The target is the general stress protein FMN-binding split barrel domain-containing protein.

Target sequence: MTSDPTSVQKIAELAKGIDFAMLTTVDENGDFVSRPMAQQRTDFDGNLWFLSSRDSRKVAQLTANPRVGVALTSRDVWVSVNGTAEVLTDGDKAEELWSPQMEGWFPQGPRDDSVVVVKVTGETAEYWDTPGGLVASVLSLVKVKTTGERYHGNENEVVEL

Starting minibinder: GKEEWEEFKEEFRRTFAGMAASGSEIFRRGAEQHRAEHERVFAEFDEKGEYSPPAFFAYMDKQ

The predicted pose of the binder on its target:
Amino acid sequence: MTSDPTSVQKIAELAKGIDFAMLTTVDENGDFVSRPMAQQRTDFDGNLWFLSSRDSRKVAQLTANPRVGVALTSRDVWVSVNGTAEVLTDGDKAEELWSPQMEGWFPQGPRDDSVVVVKVTGETAEYWDTPGGLVASVLSLVKVKTTGERYHGNENEVVEL
Amino acid sequence: GKEEWEEFKEEFRRTFAGMAASGSEIFRRGAEQHRAEHERVFAEFDEKGEYSPPAFFAYMDKQ
């Protein structure tokens, strides 16, 4: 699976400076569970990265079912990413993601056993400039180029999923 | 401050609206199933005078 640099850069530009993310996971009954997540990096590289408590419901849900959606919004932009998640115990990565605001959430620091990294690998994205807007543009975050298939990843493209 | 808290709640509501309008089922159903829970937590924070997005994030991380 190869990232599409044009589509990834488009999402990175839209997501620059966004402070709010909503992560949606699937529970054991097939229901969708959403919660806001700690501030994420603004340099989108095809992946979204979060810190989370190890013993949270979301970690148990992701271990059982890696399907996720992440919604990112600001005053001017709405972006969502569909993909899959994995939960990592990675103190080096947790320290890289760390910011001073997180001390209130994780007082024992980024390397404590209670802290995990949630890595979301993006597969498709939607965006529009006006929240609740009229038309969504859809991007594939991975290149799909096979005989008989079109390359996706252009801005303002509407694609059936 | 309270002004920042009110703007934070509006950002959440815009995110919710975007999820509800999404072409993707995970976002639509996530929004449908949990909007009331998040508004209830907002109401609890308002009642306590806890106008803090970081505190809200910390609370929700445990959910």

All the structures and binding effects described here came from computational prediction, and none was measured in a lab.

The first variant changed the binder's H to N at position 34, in helix 2. H34 had hydrogen-bonded to the backbone of target F32 and rested against target V33. For the binder carrying this mutation, the predicted association was strongly favored over the starting design. N34 kept those contacts and added hydrogen bonds to the backbone and side chain of target S34, so the small amide probably suited this strand's polar groups better than the ring had. This became the best design so far.

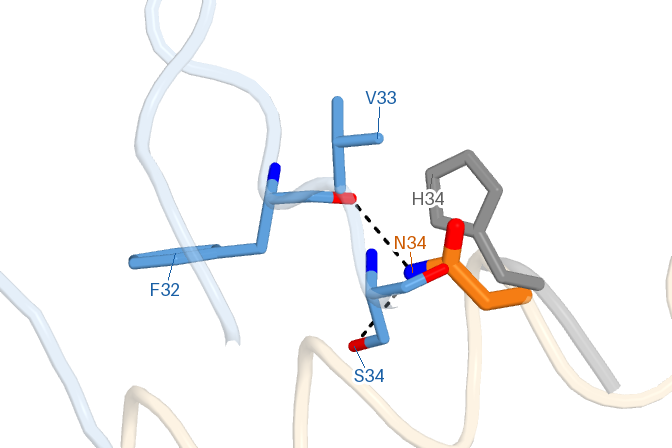
H to N at position 34 beside target F32, V33 and S34, with the old side chain gray, the new one orange and target residues blue. Throughout, dashed lines are the polar contacts of just the one model drawn; the text goes by what most predictions agree on, which may be fewer bonds.

Next came M to N at position 19, F to W at position 27 and P to M at position 54. M19 had touched target M22 and A71, F27 had covered target G69, V70, A71, S80 and V81, and P54 had grazed target W105. With these applied, predicted binding was greatly reduced. N19 left the methionine's patch, W27 shifted toward target T24 and F32, and M54 reached target Q101 and W105. W27 also hydrogen-bonded to target N82, while binder S24 lost its bond there. Lost hydrophobic contact at 19 or extra bulk at 27 could have been responsible.

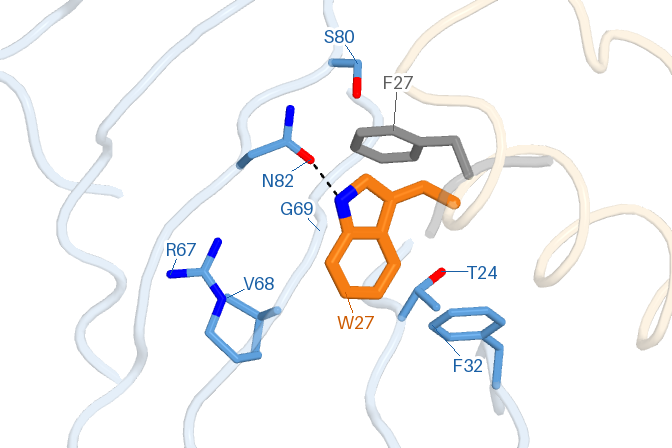
F to W at position 27, with target T24, F32, V68, G69 and N82.

Another variant combined M to W at position 19, M to V at position 60 and Q to Y at position 63. M19 had sat against target M22 and A71, M60 had touched target P36, and the backbone of Q63 had hydrogen-bonded to target R35 and K58. When these were introduced, modelled binding declined sharply. The binder could not be placed reliably, leaving no new contacts to interpret.

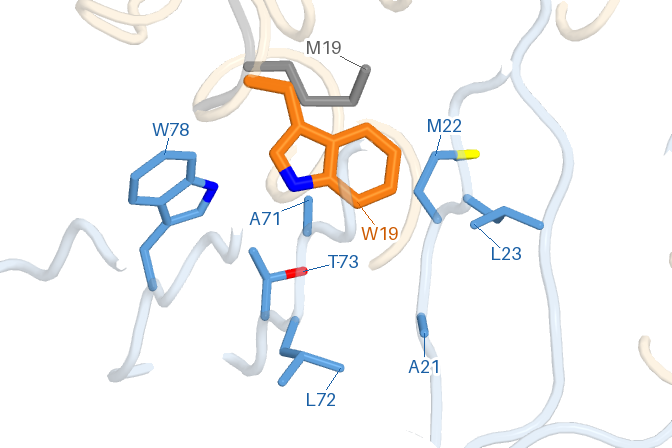
M to W at position 19, overlaid on the earlier design's pose near target M22, A71 and W78.

M to L at position 19 was then tried with R to Y at position 29 and Q to V at position 63. Besides the same M19 and Q63 contacts, this involved R29, which had leaned on target F32. For this variant, predicted affinity fell far below that of the best design so far. Again no dependable arrangement emerged. Both variants had replaced binder M19 and Q63, but neither position could be singled out.

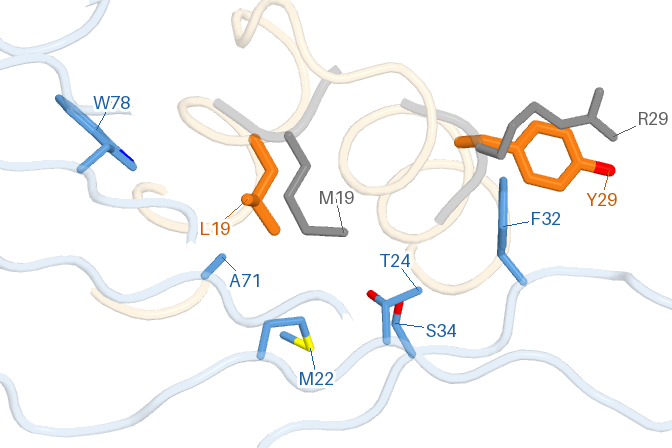
M to L at position 19 and R to Y at position 29, with target M22, F32 and A71.

In helix 1, a variant made E to Q at position 11, G to M at position 18 and A to R at position 21. E11 had touched target F20, G18 had skimmed target W78, and A21 had lacked a steady partner. From what the model said, the combination likely enhanced binding. Q11 stayed on target F20, M18 lay against target W78 and W128, and R21 hydrogen-bonded to the backbone of target G133. Binder F12 and T15 also gained contact with target F20. Any of these might have helped, and all three mutations were carried forward.

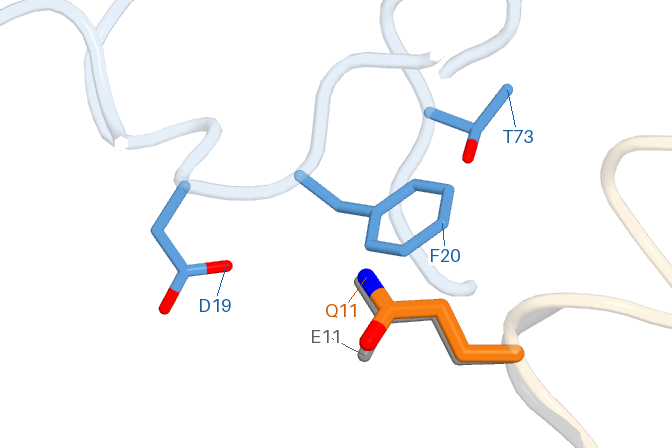
E to Q at position 11, with target D19, F20 and T73.

F to L at position 27 replaced the ring that had spanned target G69, V70, A71, S80 and V81. For predicted binding, this was essentially inconsequential, and it was set aside. L27 reached only target G69 and V70, suggesting that a smaller hydrophobic group was enough here.

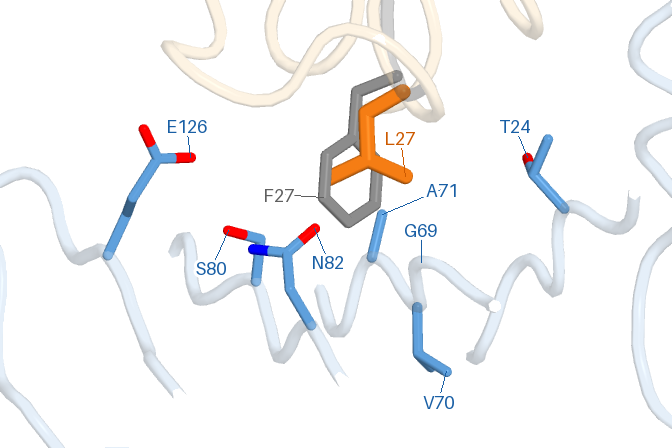
F to L at position 27, with target G69, V70, A71 and S80.

The next set was Q to Y at position 11, G to H at position 23 and D to H at position 61. Q11 had touched target F20, the G23 backbone had bonded to target E126, and D61 had made a hydrogen bond to target S53 and a salt bridge with target K58. The computed association was on par with the best design so far, which stayed unchanged. Y11 bonded to the backbones of target F20 and T73, H23 reached target V159 through L161, and H61 traded the salt bridge for contact with target S52, W105 and F106. Gains and losses may have cancelled.

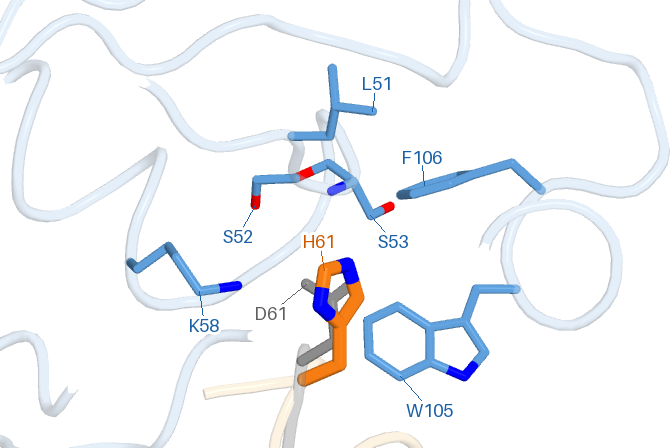
D to H at position 61, with target S52, S53, K58, W105 and F106.

F to Y at position 12 came with F to H at position 16 and N to F at position 34. F12 had contacted target F20, M22 and P36, F16 had met target M22, and N34 had bonded to target F32 and S34. With these applied, binding was predicted to be roughly maintained, and none was kept. Y12 held the same partners, H16 had no steady contact, and F34 touched only target V33. A new backbone hydrogen bond from binder G30 to target S34 may have helped offset the loss of the asparagine's bonds.

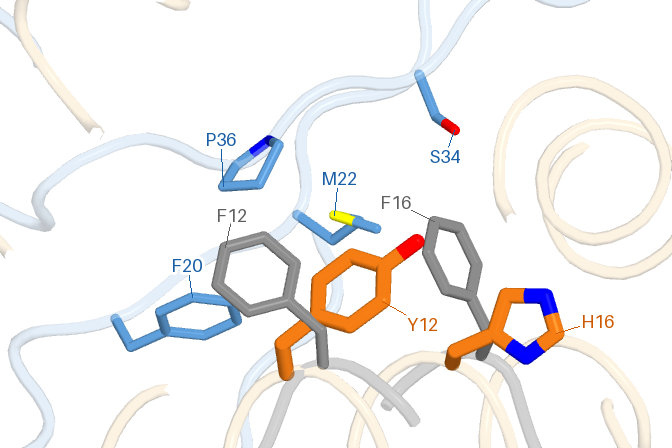
F to Y at position 12 and F to H at position 16, with target F20, M22 and P36.

Then came T to M at position 15, F to L at position 27 and D to N at position 61. T15 had touched target F20 and M22 and hydrogen-bonded to target T73, F27 had covered the strands around target G69, and D61 had paired with target K58. When these entered the best design so far, predicted binding held steady, and they were not adopted. M15 exchanged its hydrogen bond for contact with target A71 and L72, L27 covered less surface, and N61 still hydrogen-bonded to target K58. The charge at 61 therefore seemed dispensable in this combination.

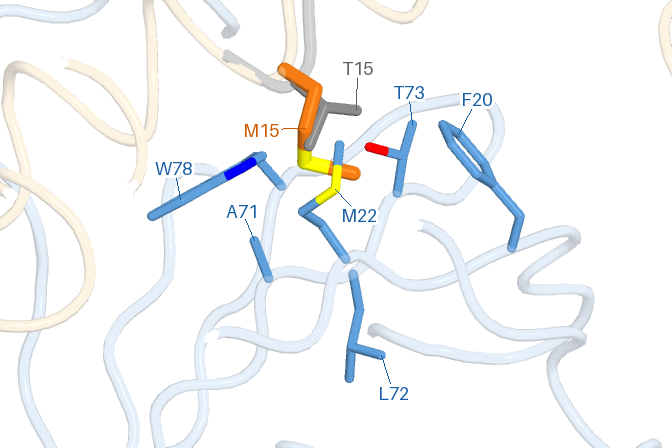
T to M at position 15, with target F20, M22, A71, L72 and T73.

M to G at position 18 was combined with F to L at position 27 and M to W at position 60. M18 had rested on target W78 and W128, F27 on the patch around target G69, and M60 on target P36. For this variant, predicted affinity rose, and it became the best design so far. G18 made only glancing contact and L27 kept just target G69, but W60 lay across target R35 and P36. Binder M19 also reached target W78, and binder R21 bonded to the backbone of target G132. Since L27 alone had been neutral, the broad tryptophan ring was a plausible contributor, though it was never tested separately.

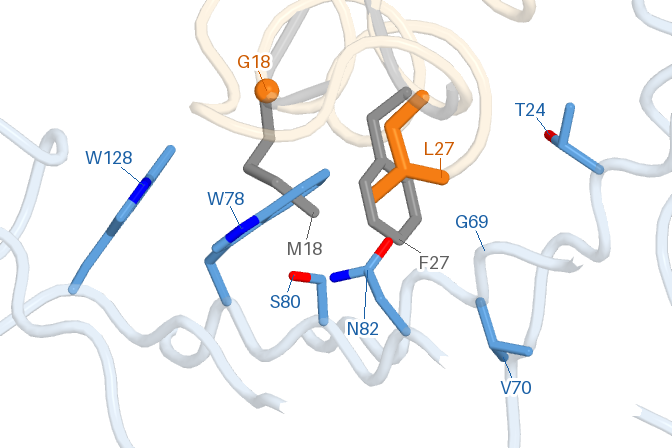
F to L at position 27 and M to G at position 18, with target G69, V70, W78 and W128.

H to F at position 38 replaced a histidine that had touched target M22 and hydrogen-bonded to the backbone of target S34. According to the model, this likely had little effect on binding, so H38 stayed. F38 spread over target M22, S34, R35 and P36, perhaps making up in nonpolar contact for the missing bond.

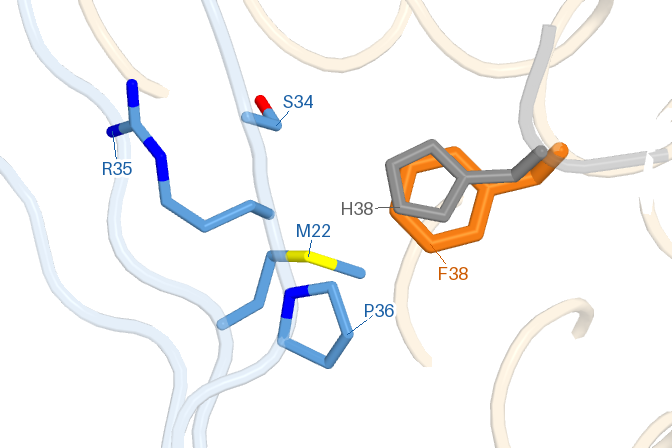
H to F at position 38, with target M22, S34, R35 and P36.

L to R at position 27 changed the leucine that had sat on target G69. For predicted binding, this was very harmful. Yet R27 kept that contact, touched target S80, hydrogen-bonded to target V81 and N82, and formed a salt bridge with target E126. The contacts did not explain the result, although partly burying a charge may have cost more than the new bonds returned.

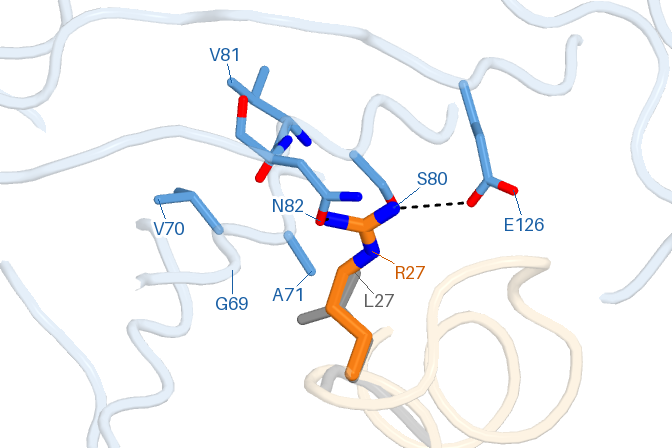
L to R at position 27, with target G69, S80, V81, N82 and E126.

Another variant carried F to Y at position 16, G to S at position 30 and N to I at position 34. F16 had touched target M22, G30 had brushed target T24, F32 and S34, and N34 had bonded to the backbones of target F32 and S34. Its modelled association was strongly disfavored relative to the best design so far. Y16 stayed on target M22, S30 met target F32, and I34 touched target M22 and S34 without hydrogen bonding. Binder Q33 also lost its bond to target F32, so a looser hold on that strand was a possible cause.

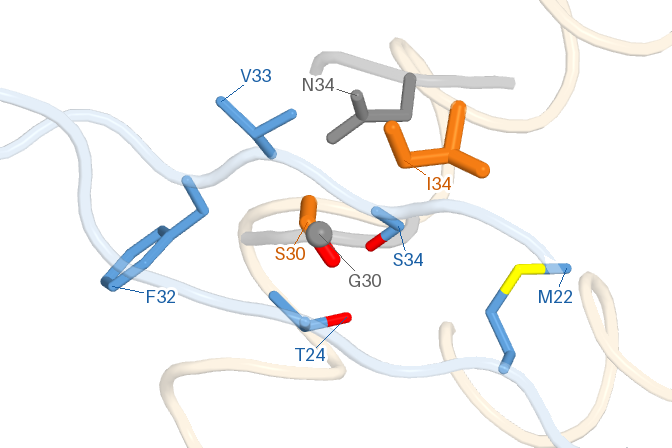
N to I at position 34 and G to S at position 30, with target M22, F32, V33 and S34.

R to K at position 21 was tried with A to L at position 31 and F to G at position 57. R21 had bonded to the backbones of target G132 and G133, A31 had grazed target S34, and F57 had nestled among target F20, P36, M37, A38 and W105. With these applied, expected binding was reduced. L31 gained target M22, but K21 and G57 hardly reached the target. Losing the aromatic ring, the arginine's bonds or both probably mattered.

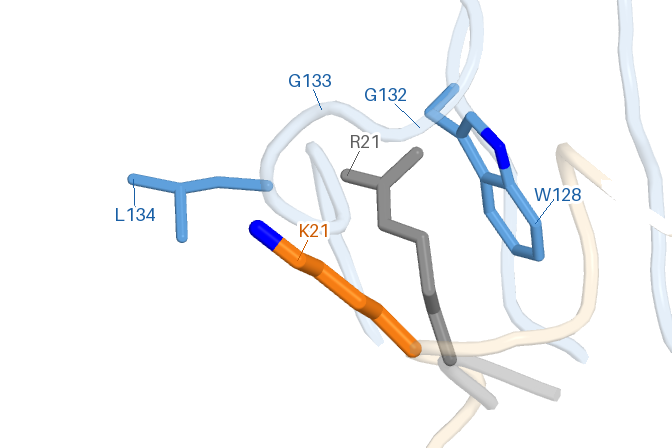
R to K at position 21, with target W128, G132, G133 and L134.

In helix 2, a variant made Q to L at position 33, N to Y at position 34 and H to V at position 38. The old residues had all hydrogen-bonded to the target backbone, at F32, S34 or both. When these were introduced, predicted binding declined. L33 only skimmed target F32, Y34 rested on target V33 and S34, and V38 met target P36. Those contacts apparently could not replace the row of hydrogen bonds.

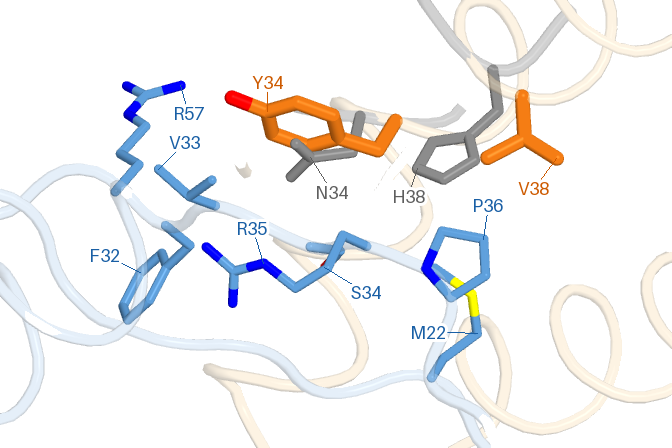
N to Y at position 34 and H to V at position 38, with target F32, V33, S34 and P36.

N to I at position 34 was also tested alone, replacing the amide that had bonded to target F32 and S34. For this variant, computed affinity fell relative to the best design so far. I34 leaned on target M22 and S34, but its side chain could not hydrogen-bond, which likely explained the drop. The loss was milder than with binder Y16 and S30 present, hinting that one or both had added a penalty.

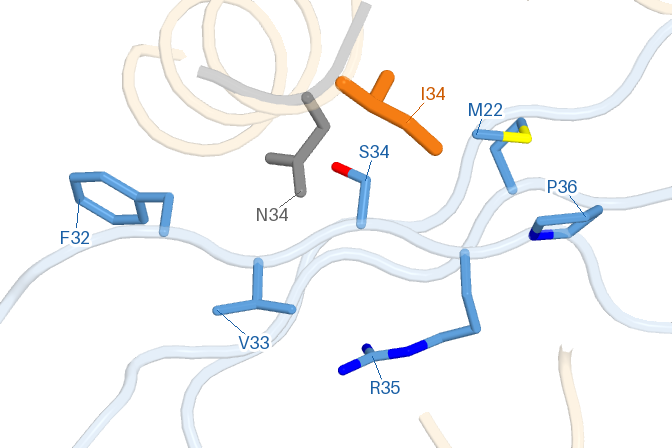
N to I at position 34, with target M22, F32, V33 and S34.

E to M at position 7 came with F to Y at position 57 and K to R at position 62. E7 and K62 had formed salt bridges with target R75 and D55 respectively, and F57 had filled the patch around target P36. By the model's account, these likely made little difference to binding, and they were not kept. The salt bridges vanished, while Y57 retained target P36, M37 and W105. Those charge pairs probably contributed little.

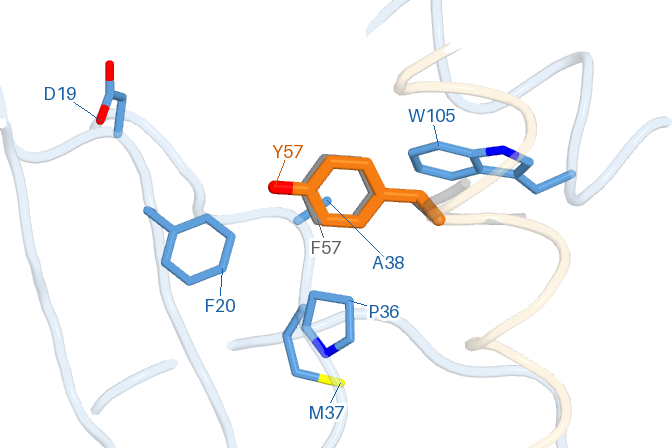
F to Y at position 57, with target F20, P36, M37, A38 and W105.

F to V at position 16 shortened a side chain that had touched target M22. For predicted binding, this was about neutral, and F16 remained. V16 scarcely reached target M22, suggesting that binder neighbors such as F12 and M19 covered it well enough.

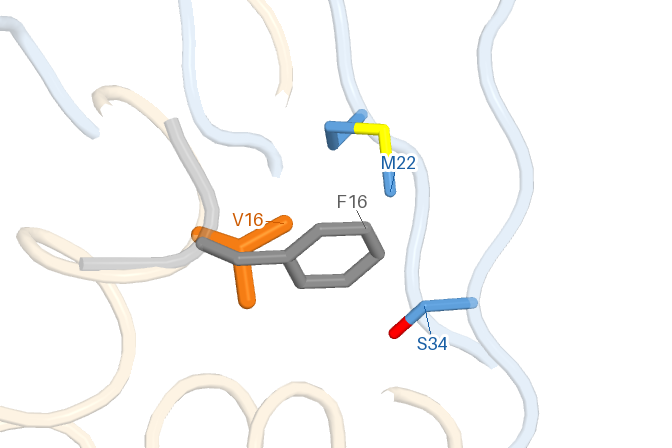
F to V at position 16, with target M22 and S34.

The best design overall carried Q11, R21, L27, N34 and W60, and it was predicted to bind far better than the start.

Final sequence: GKEEWEEFKEQFRRTFAGMARSGSEILRRGAEQNRAEHERVFAEFDEKGEYSPPAFFAYWDKQ

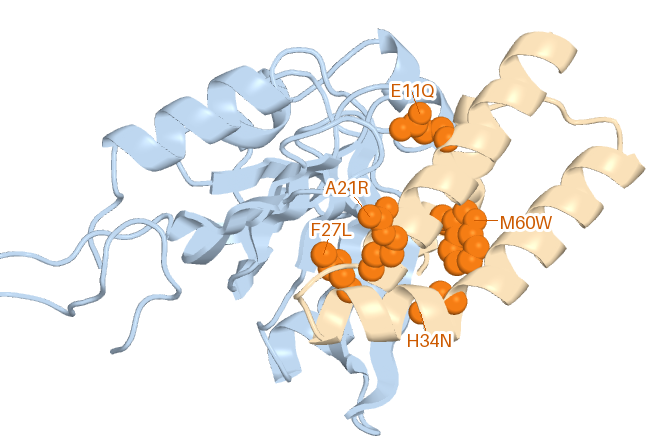
The whole final complex, with the target pale blue, the binder pale orange and side chains that differ from the start as orange spheres.

The predictions favored a binder that hydrogen-bonded along the target strand from F32 to S34, using binder Q33, N34 and H38. Asparagine at 34 had the clearest support, and isoleucine there was unfavorable. Phenylalanine was tolerated at 38, and at 34 in one combination, but replacing the whole polar row fared poorly.

Around that strand, the favored designs covered target F20, M22, P36 and A71 with largely hydrophobic side chains. On the binder, that meant an aromatic ring at 12 and 57, methionine at 19 and probably tryptophan at 60, with R21 bonding to a target loop nearby, although all of this evidence came from combined mutations. Binder position 27 suited leucine or phenylalanine. The predictions argued against arginine there and, less directly, against tryptophan at 27, glycine at 57 and replacing binder M19 or Q63. Extra contacts or salt bridges alone were no assurance of better predicted binding.